A nanobody against an archaeal ParB/Sulfiredoxin domain-containing protein

The surface this nanobody covers combines a helix bearing exposed methionine, tryptophan and lysine side chains with neighbouring loops of mixed hydrophobic and charged character. It belongs to a ParB/Sulfiredoxin domain-containing protein from Archaea. All structures and outcomes here come from computed predictions of the interface, not from measurements of affinity.

Target sequence: MWGDESVSLVPVEWLKAHEEVRVRGRDKLLEMTKKWGGFTKPLIVDKKTGSLLDGHHRHSVACLLNLNSVPAICVDYFSDESIIVETWPNSELEEISKKDVVDMSMSGELYPPKTSRHIFSYDIPPIFISLDALR

Starting nanobody: QVQLVESGGGLVQAGGSLRLSCAASGRTGSISLMGWFRQAPGKEREFVAVVPVIGDRTDYAHSVKGRFTISRDNAKNTVYLQMNSLKPEDTAVYYCAVDLLIGYDELYDYWGQGTQVTVSS

Structure prediction before any mutation:
Amino acid sequence: MWGDESVSLVPVEWLKAHEEVRVRGRDKLLEMTKKWGGFTKPLIVDKKTGSLLDGHHRHSVACLLNLNSVPAICVDYFSDESIIVETWPNSELEEISKKDVVDMSMSGELYPPKTSRHIFSYDIPPIFISLDALR
Amino acid sequence: QVQLVESGGGLVQAGGSLRLSCAASGRTGSISLMGWFRQAPGKEREFVAVVPVIGDRTDYAHSVKGRFTISRDNAKNTVYLQMNSLKPEDTAVYYCAVDLLIGYDELYDYWGQGTQVTVSS
Repeated sequence: MWGDESVSLVPVEWLKAHEEVRVRGRDKLLEMTKKWGGFTKPLIVDKKTGSLLDGHHRHSVACLLNLNSVPAICVDYFSDESIIVETWPNSELEEISKKDVVDMSMSGELYPPKTSRHIFSYDIPPIFISLDALR
Repeated sequence: QVQLVESGGGLVQAGGSLRLSCAASGRTGSISLMGWFRQAPGKEREFVAVVPVIGDRTDYAHSVKGRFTISRDNAKNTVYLQMNSLKPEDTAVYYCAVDLLIGYDELYDYWGQGTQVTVSS
């Protein structure tokens, strides 16, 4: 189970998205983030590649706020067999592998919103990391 | 779908104490974080304190650290703010807020209507 000590600050520039955000969801999250003055949930990222596994909207918010870092849990994506990736039911893809996710994140291209979903064995800890700490 | 009711505000002399409460009702099962914020006249809303539902890491604004204590009662879905050694600059409307995590990635927030705290010199 992930505890607070599993969360570290990582450079925004290191992160590689593989999926488009939905603008309305991103804008809502931006307003929440400004109101709280910080992030309340860590991103999840592959520690070897910087590929985002969860938190595309929070990543987009960090870019809009011109932050230097974000709070993240860094996992060994390929070695951790408890992490499962699937397609969403209405996705254009019928199947997706961990390799497909990382390849897309490295390609400069993006899947449409709600293409992949990750299932983790552990609960994600609630956090509070101020925007000041992320500059 | 979450309602927040703050109580405990009022007028107090400098050096005094107040305890704020915020009871959450409705679809509270997805609450992940509870917090207090405040807004003084003519100023922007500022962070005061947060407590997670699970785990023990609280956090405080620098201006209140050592004087204010946030806590929660899980059985009552209630968060408290014990405010000691109050100063005139603590005068503000205090807002309760909660953060909900639905599924893996849907975040929502809900805010109370606020309770006035006035600290006289």

Numbering runs sequentially along each chain and follows no antibody scheme. At the outset, the binder's CDR3 loop and nearby framework lie against target Met32, Lys35 and Trp36, while CDR2 meets target Asp4, Pro126 and Phe128. Each round makes several swaps in the template, meaning the best design so far.

1. What does Y108K+D109W do in CDR3? By the model, it makes the nanobody far less likely to bind, and the starting design stays the template. Binder Tyr108 rests against target Lys28, whereas lysine finds no lasting partner. Tryptophan at 109 adds contact with target Leu29 but gives up the aspartate's salt bridge to Lys35, and the binder shifts position. Removing an acid while adding a base plausibly suits this lysine-bearing helix poorly.

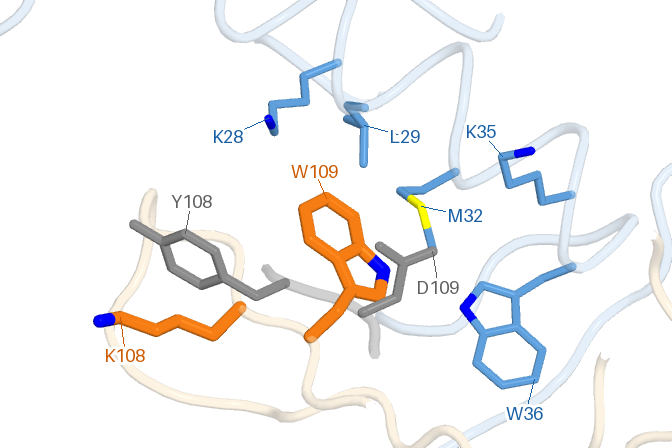
D109W and Y108K near target Lys28, Leu29, Met32, Lys35 and Trp36, with old side chains gray, new ones orange and target residues blue. These views use one predicted model apiece and draw its polar contacts as dashes; the text counts only contacts that most of the models share.

2. How does I54D+D99L+L100F+L107F fare? The model finds it more likely to bind, and it becomes the template. In CDR3, Leu99 keeps the aspartate's contacts with target Met32, Trp36 and Thr40, losing a hydrogen bond but perhaps avoiding the cost of burying a charge. Binder Phe107 lies along target Leu29 and Met32, exchanging contact with Lys41 for Lys28. Binder positions 54 and 100 hardly engage the target before or after, although no swap can be credited alone.

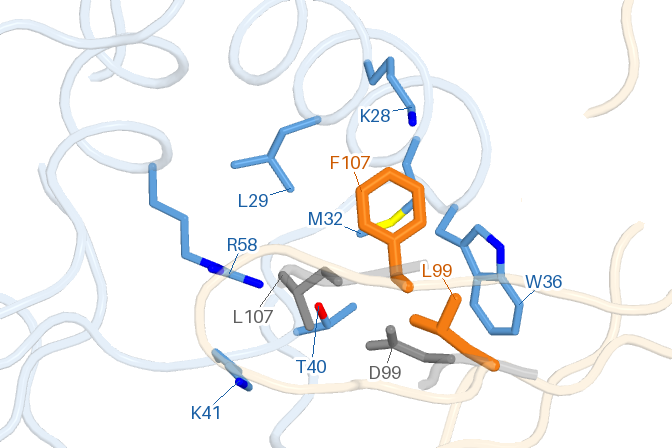
L107F and D99L among target Lys28, Leu29, Met32, Trp36, Thr40 and Lys41.

3. What follows from V50T+D56W in CDR2? Binding becomes less likely in the model, so the template stands. Binder Val50 touches both target Trp36 and Phe128, while threonine keeps only Phe128. Position 56 loses its backbone hydrogen bond to target Asp4, and neighbouring binder Arg57 loses its backbone pairing with target Phe128. The bulky tryptophan may be unsettling the loop.

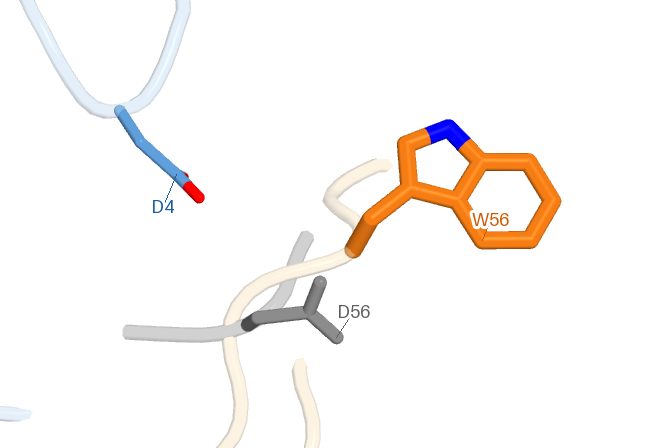
D56W beside target Asp4.

4. Where does G55L+D59H+L99F leave the design? It is far less likely to bind, by the model, and is dropped. In CDR2, Asp59 hydrogen-bonds to both the side chain and backbone of target Ser130; histidine bonds to the Phe128 backbone instead. Binder Leu55 reaches target Gly3 and Asp4, but its neighbours lose their backbone bonds to Asp4. Binder Phe99 keeps leucine's partners. Loop strain or crowding could be responsible, but the contacts single out no cause.

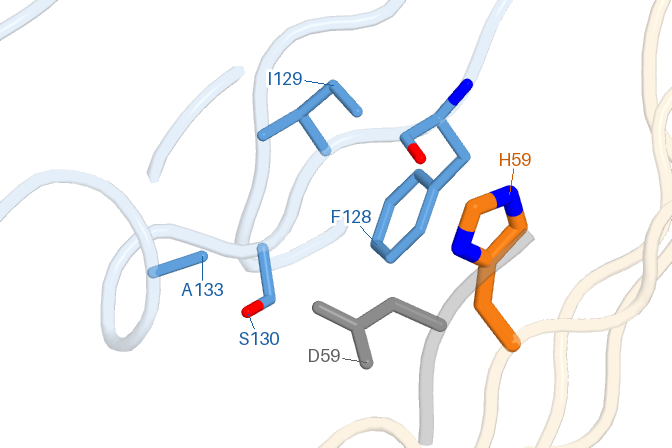
D59H with target Phe128, Ile129, Ser130 and Ala133.

5. What is the effect of G55I+Y104R+F107Y? The modelled chance of binding is about the same, and the template is kept. Binder position 104 trades tyrosine's contact with target Trp88 for a salt bridge to target Asp54 and a backbone bond to Lys41. Binder Tyr107 retains only Met32 on the target helix. Binder Ile55 meets target Asp4, while nearby backbone bonds to that residue disappear. Gains and losses may cancel.

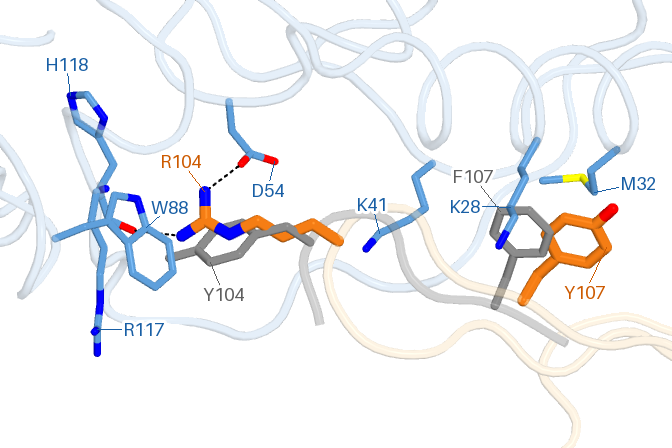
Y104R and F107Y near target Lys28, Met32, Lys41, Asp54 and Trp88.

6. How does G35S+F107S compare with the template? The model rates it less likely to bind, so neither swap stays. Serine at CDR1 position 35 makes closer contact with target Trp36 than glycine does. At 107, however, a ring spanning target Lys28, Leu29 and Met32 gives way to a serine that only grazes Met32. Covering this helix probably takes a larger side chain.

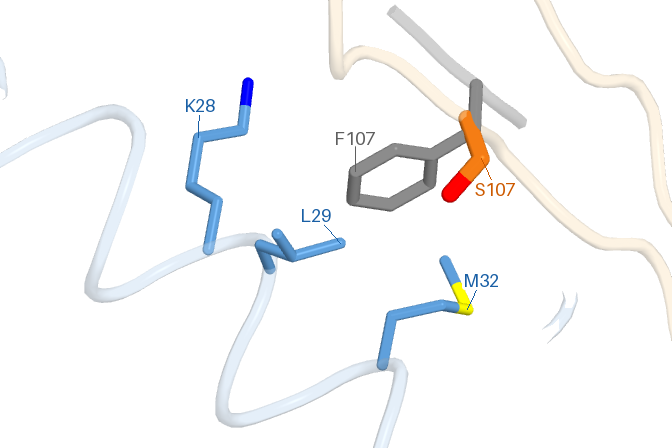
F107S beside target Lys28, Leu29 and Met32.

7. What comes of S32D+Y104R? This pair is more likely to bind, by the model, and forms the new template. Binder Arg104 again leaves target Trp88 and pairs with target Asp54, also bonding to the His118 backbone and, through its own backbone, to Lys41 and Arg58. CDR1 position 32 touches target Pro126 either way. A polar residue at 104 seems to suit this charged patch, though neither round with Y104R tests it alone.

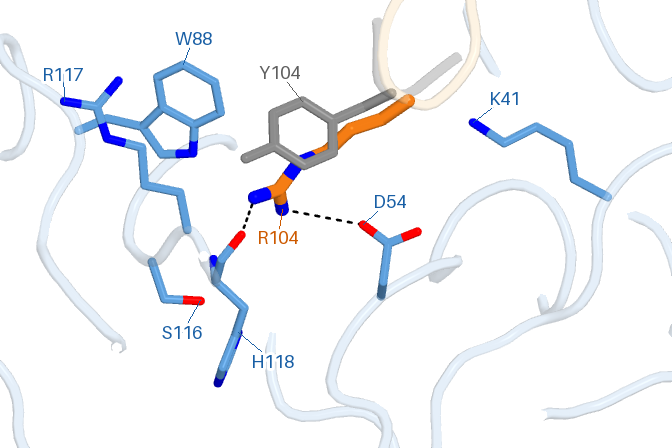
Y104R among target Lys41, Asp54, Trp88 and His118.

8. How does the template respond to D56E+R104Q+D109E? The model sees little difference in the likelihood of binding, so the template holds. Binder Gln104 lacks the salt bridge but hydrogen-bonds to target Arg58 and the Pro42 backbone, suggesting that a neutral polar group can serve here. Binder Glu109 preserves the bonds to target Lys35 and Trp36. Binder Glu56 loses its backbone bond to target Asp4, with no evident net cost.

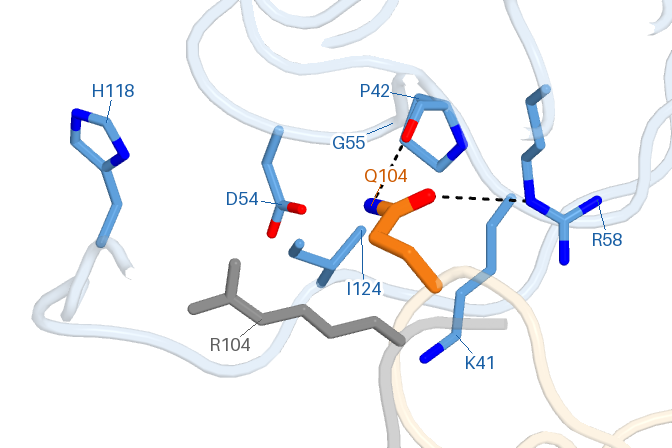
R104Q with target Lys41, Pro42, Asp54, Gly55 and Arg58.

9. What happens with V53A+R104H+D109G? Predicted binding becomes far less likely, and the swaps are discarded. Glycine at 109 has no side chain to pair with target Lys35 or hydrogen-bond to Trp36. Binder His104 holds target Asp54 by a hydrogen bond in place of a salt bridge, while CDR2 position 53 is peripheral in both forms. Since glutamate is tolerated at 109, losing that acid is a reasonable suspect.

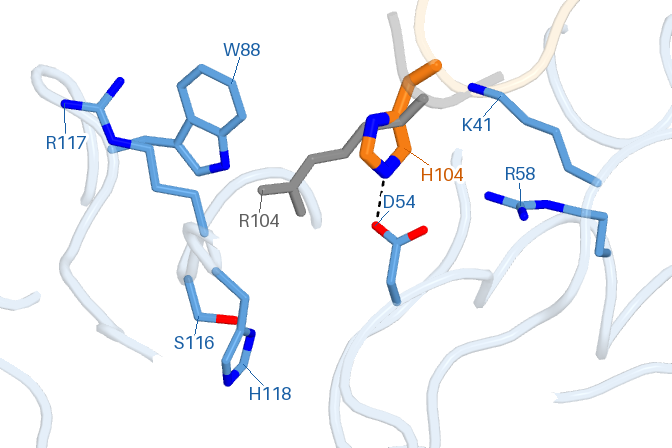
R104H near target Lys41, Asp54, Arg58 and His118.

10. How does S30G+P52V+R57K turn out? It is more likely to bind in the model, and all three swaps enter the template. In CDR2, Lys57 forms a salt bridge with target Asp4, replacing arginine's hydrogen bonds to Asp4, Val7 and Phe128. Binder Val52 keeps proline's contacts with target Pro126 and Ile127, and CDR1 position 30 stays off the interface. The new charge pair or a more relaxed loop may outweigh the lost bonds, which include those from binder Asp59 to target Ser130.

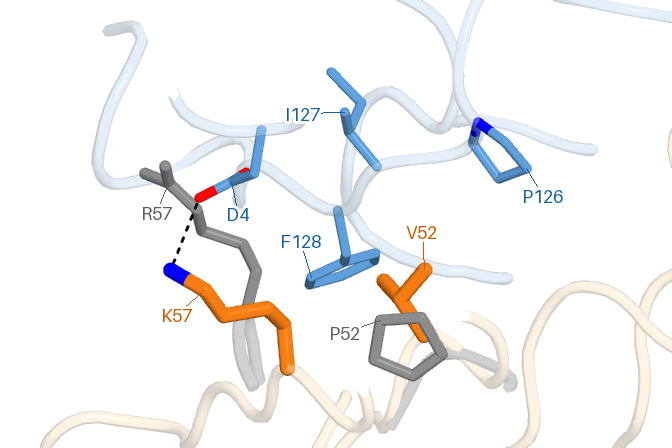
R57K and P52V near target Asp4, Pro126, Ile127 and Phe128, with the old binder laid onto the new pose.

11. What does G35V+L101K bring? The model makes binding far less likely, leaving the template unchanged. In CDR3, Leu101 nestles against target Thr40, Lys41 and Pro126, whereas lysine only brushes Lys41 and Ile124. The backbone bond from binder Gly103 to target Lys41 also goes. A positive charge probably fits poorly beside that lysine, though binder Val35, now against target Trp36, may add crowding.

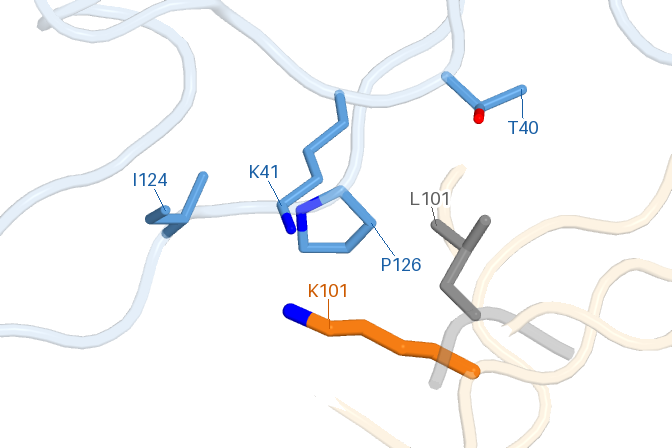
L101K among target Thr40, Lys41, Ile124 and Pro126.

12. Where does V50T+D59A+F107R land? By the model it is about as likely to bind as the template, which stays. Binder Thr50 keeps both target Trp36 and Phe128 this time, while Ala59 largely withdraws from Phe128. Binder Arg107 covers target Leu29 and Met32 and hydrogen-bonds to Thr40, although it approaches the like-charged Arg58. Its long side chain apparently replaces much of the ring's packing.

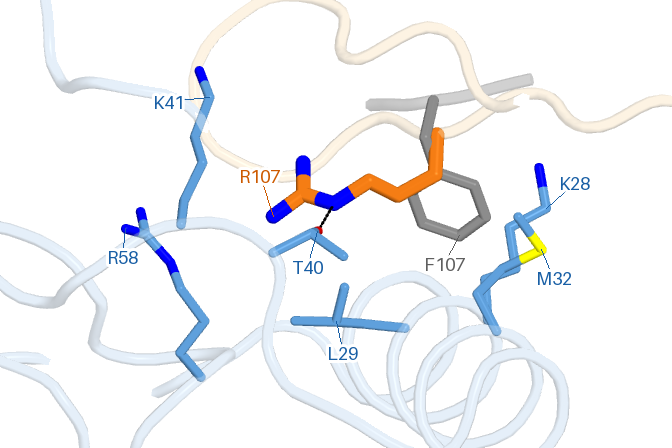
F107R with target Lys28, Leu29, Met32, Thr40 and Arg58.

13. What about L101M+D105G+F107R, all in CDR3? The variant is less likely to bind, by the model, and is set aside. Binder Asp105 hydrogen-bonds to target His57 and pairs with Arg58; glycine offers only a backbone bond to Lys41. Binder Met101 moves off target Thr40 toward Ile124 and Pro125, and binder Arg104 loses its salt bridge. Binder Arg107 again lies near target Arg58, which may be harder to tolerate without the acid at 105.

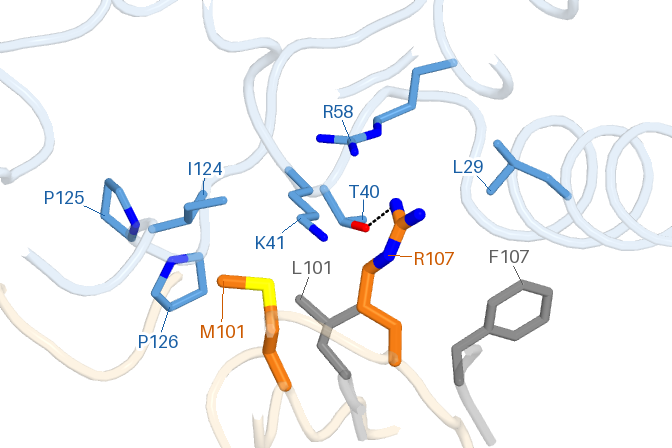
L101M and F107R near target Thr40, Lys41, Arg58, Ile124, Pro125 and Pro126.

14. How does V98P+L101T+D109E affect the design? Its modelled chance of binding falls steeply, so the template remains. The binder shifts, with Leu33, Val50 and Val52 now meeting target Trp2. Binder Thr101 loses leucine's firm contacts, and Glu109 pairs with target Lys28 instead of Lys35. Because D109E is tolerated in round 8, the shorter side chain at 101 or proline's constraint on the CDR3 backbone seems the likelier cause.

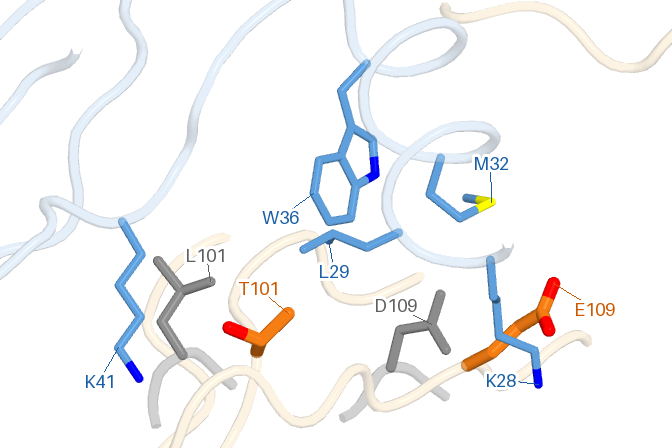
D109E and L101T near target Lys28, Leu29, Trp36 and Lys41, with the old binder laid onto the new pose.

15. What results from D59Y+L101Y+G103L? The model judges it far less likely to bind, and nothing carries forward. In a shifted pose, binder Tyr59 leaves target Phe128 for Asp123, and binder Tyr101 fails to take leucine's place against target Thr40 and Pro126. Binder Leu103 touches target Phe120 but lacks glycine's backbone bond to Lys41. The larger residues may keep CDR3 from seating as before.

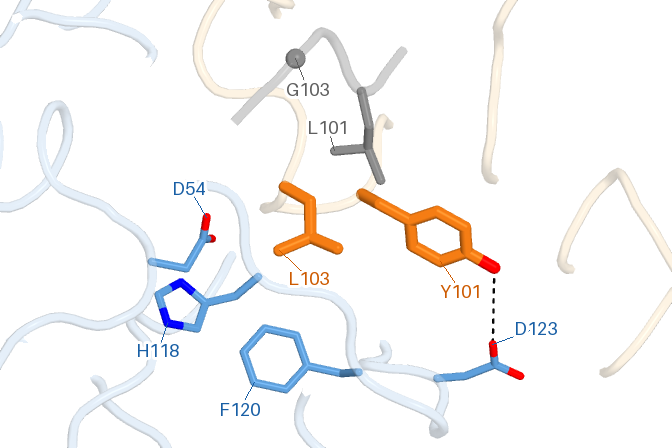
L101Y and G103L near target Asp54, His118, Phe120 and Asp123, with the old binder laid onto the new pose.

16. How does G35W+V50W+D105K+D109F perform? Binding is far less likely by the model, and the template is retained. The variant cannot be placed reliably, so its contacts are unknown. In the template, binder Gly35 and Val50 sit by target Trp36, while binder Asp105 and Asp109 pair with target Arg58 and Lys35. Crowding the tryptophan and removing both acids could each contribute.

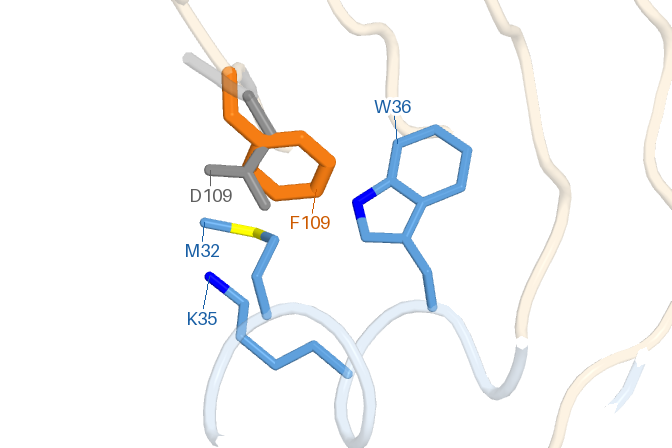
D109F beside target Met32, Lys35 and Trp36, with the variant laid onto the earlier design's pose.

17. What is the outcome of G35L+R104M+D105S+F107R? This design is predicted to be far less likely to bind and is not kept. Binder Met104 touches target Asp54 without pairing with its charge, and Ser105 loses the bonds to target His57 and Arg58. Binder Arg107 again approaches that arginine. Binder Leu35 meets target Trp36 and Phe128 while binder Leu33 and Trp111 lose Trp36, suggesting that bulk at 35 displaces its neighbours.

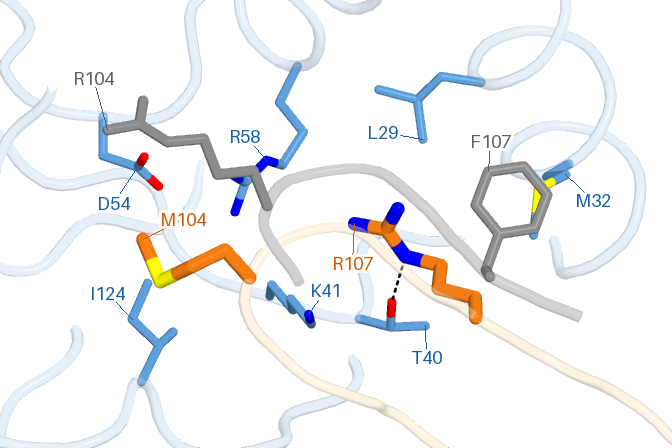
R104M and F107R among target Met32, Thr40, Asp54, Arg58 and Ile124.

18. What does K57D+A97N+G103N change? The model rates binding far less likely, so the template stands. At binder position 57, a salt bridge to target Asp4 becomes a close approach between two acids. Binder Asn103 loses the backbone bond to target Lys41. Binder Asn97 still touches target Trp36 but brings a polar group into hydrophobic surroundings. Any of these may account for the drop.

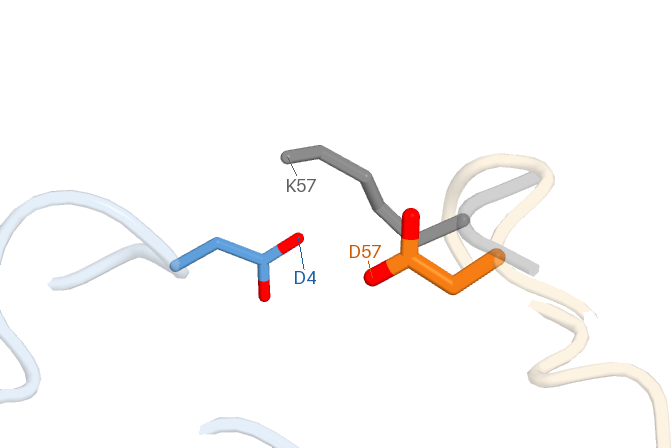
K57D beside target Asp4.

The best design is the template from round 10, carrying S30G+S32D+P52V+I54D+R57K+D99L+L100F+Y104R+L107F. By the model, it is far more likely to bind than the starting nanobody, and its interface is predicted with confidence.

Final nanobody: QVQLVESGGGLVQAGGSLRLSCAASGRTGGIDLMGWFRQAPGKEREFVAVVVVDGDKTDYAHSVKGRFTISRDNAKNTVYLQMNSLKPEDTAVYYCAVLFLIGRDEFYDYWGQGTQVTVSS

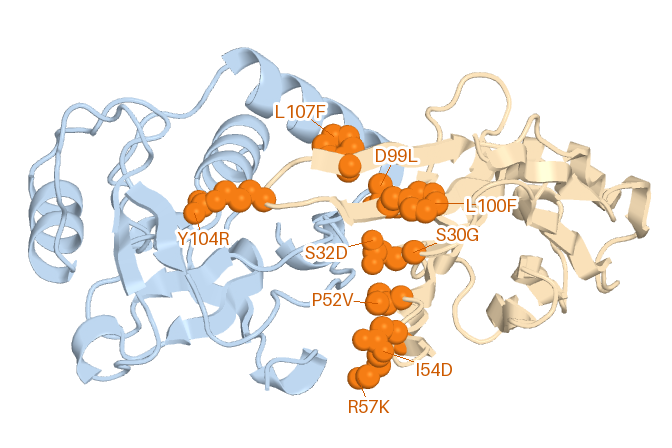
The final complex, with the target pale blue, the binder pale orange and side chains that differ from the start as orange spheres.

The predictions favor a hydrophobic centre, with binder Leu33, Phe37, Phe47, Val50, Ala97, Leu99 and Trp111 together covering target Met32, Trp36, Thr40 and Phe128. Beside it, they favor leucine at 101 against target Thr40, Lys41 and Pro126, glycine at 103, and a large side chain such as phenylalanine at 107 along the helix.

Around that centre, they favor complementary polar groups: lysine at 57 for target Asp4, arginine or glutamine at 104 near target Asp54, aspartate at 105 for target His57 and Arg58, and an acid at 109 for target Lys35. Designs predicted to bind less well include those that enlarge binder Gly35 or Gly103, replace Leu101, shrink 107 to serine, remove the acids at 105 or 109, or put an acid at 57. Because the swaps always come in groups, each of these preferences remains an inference.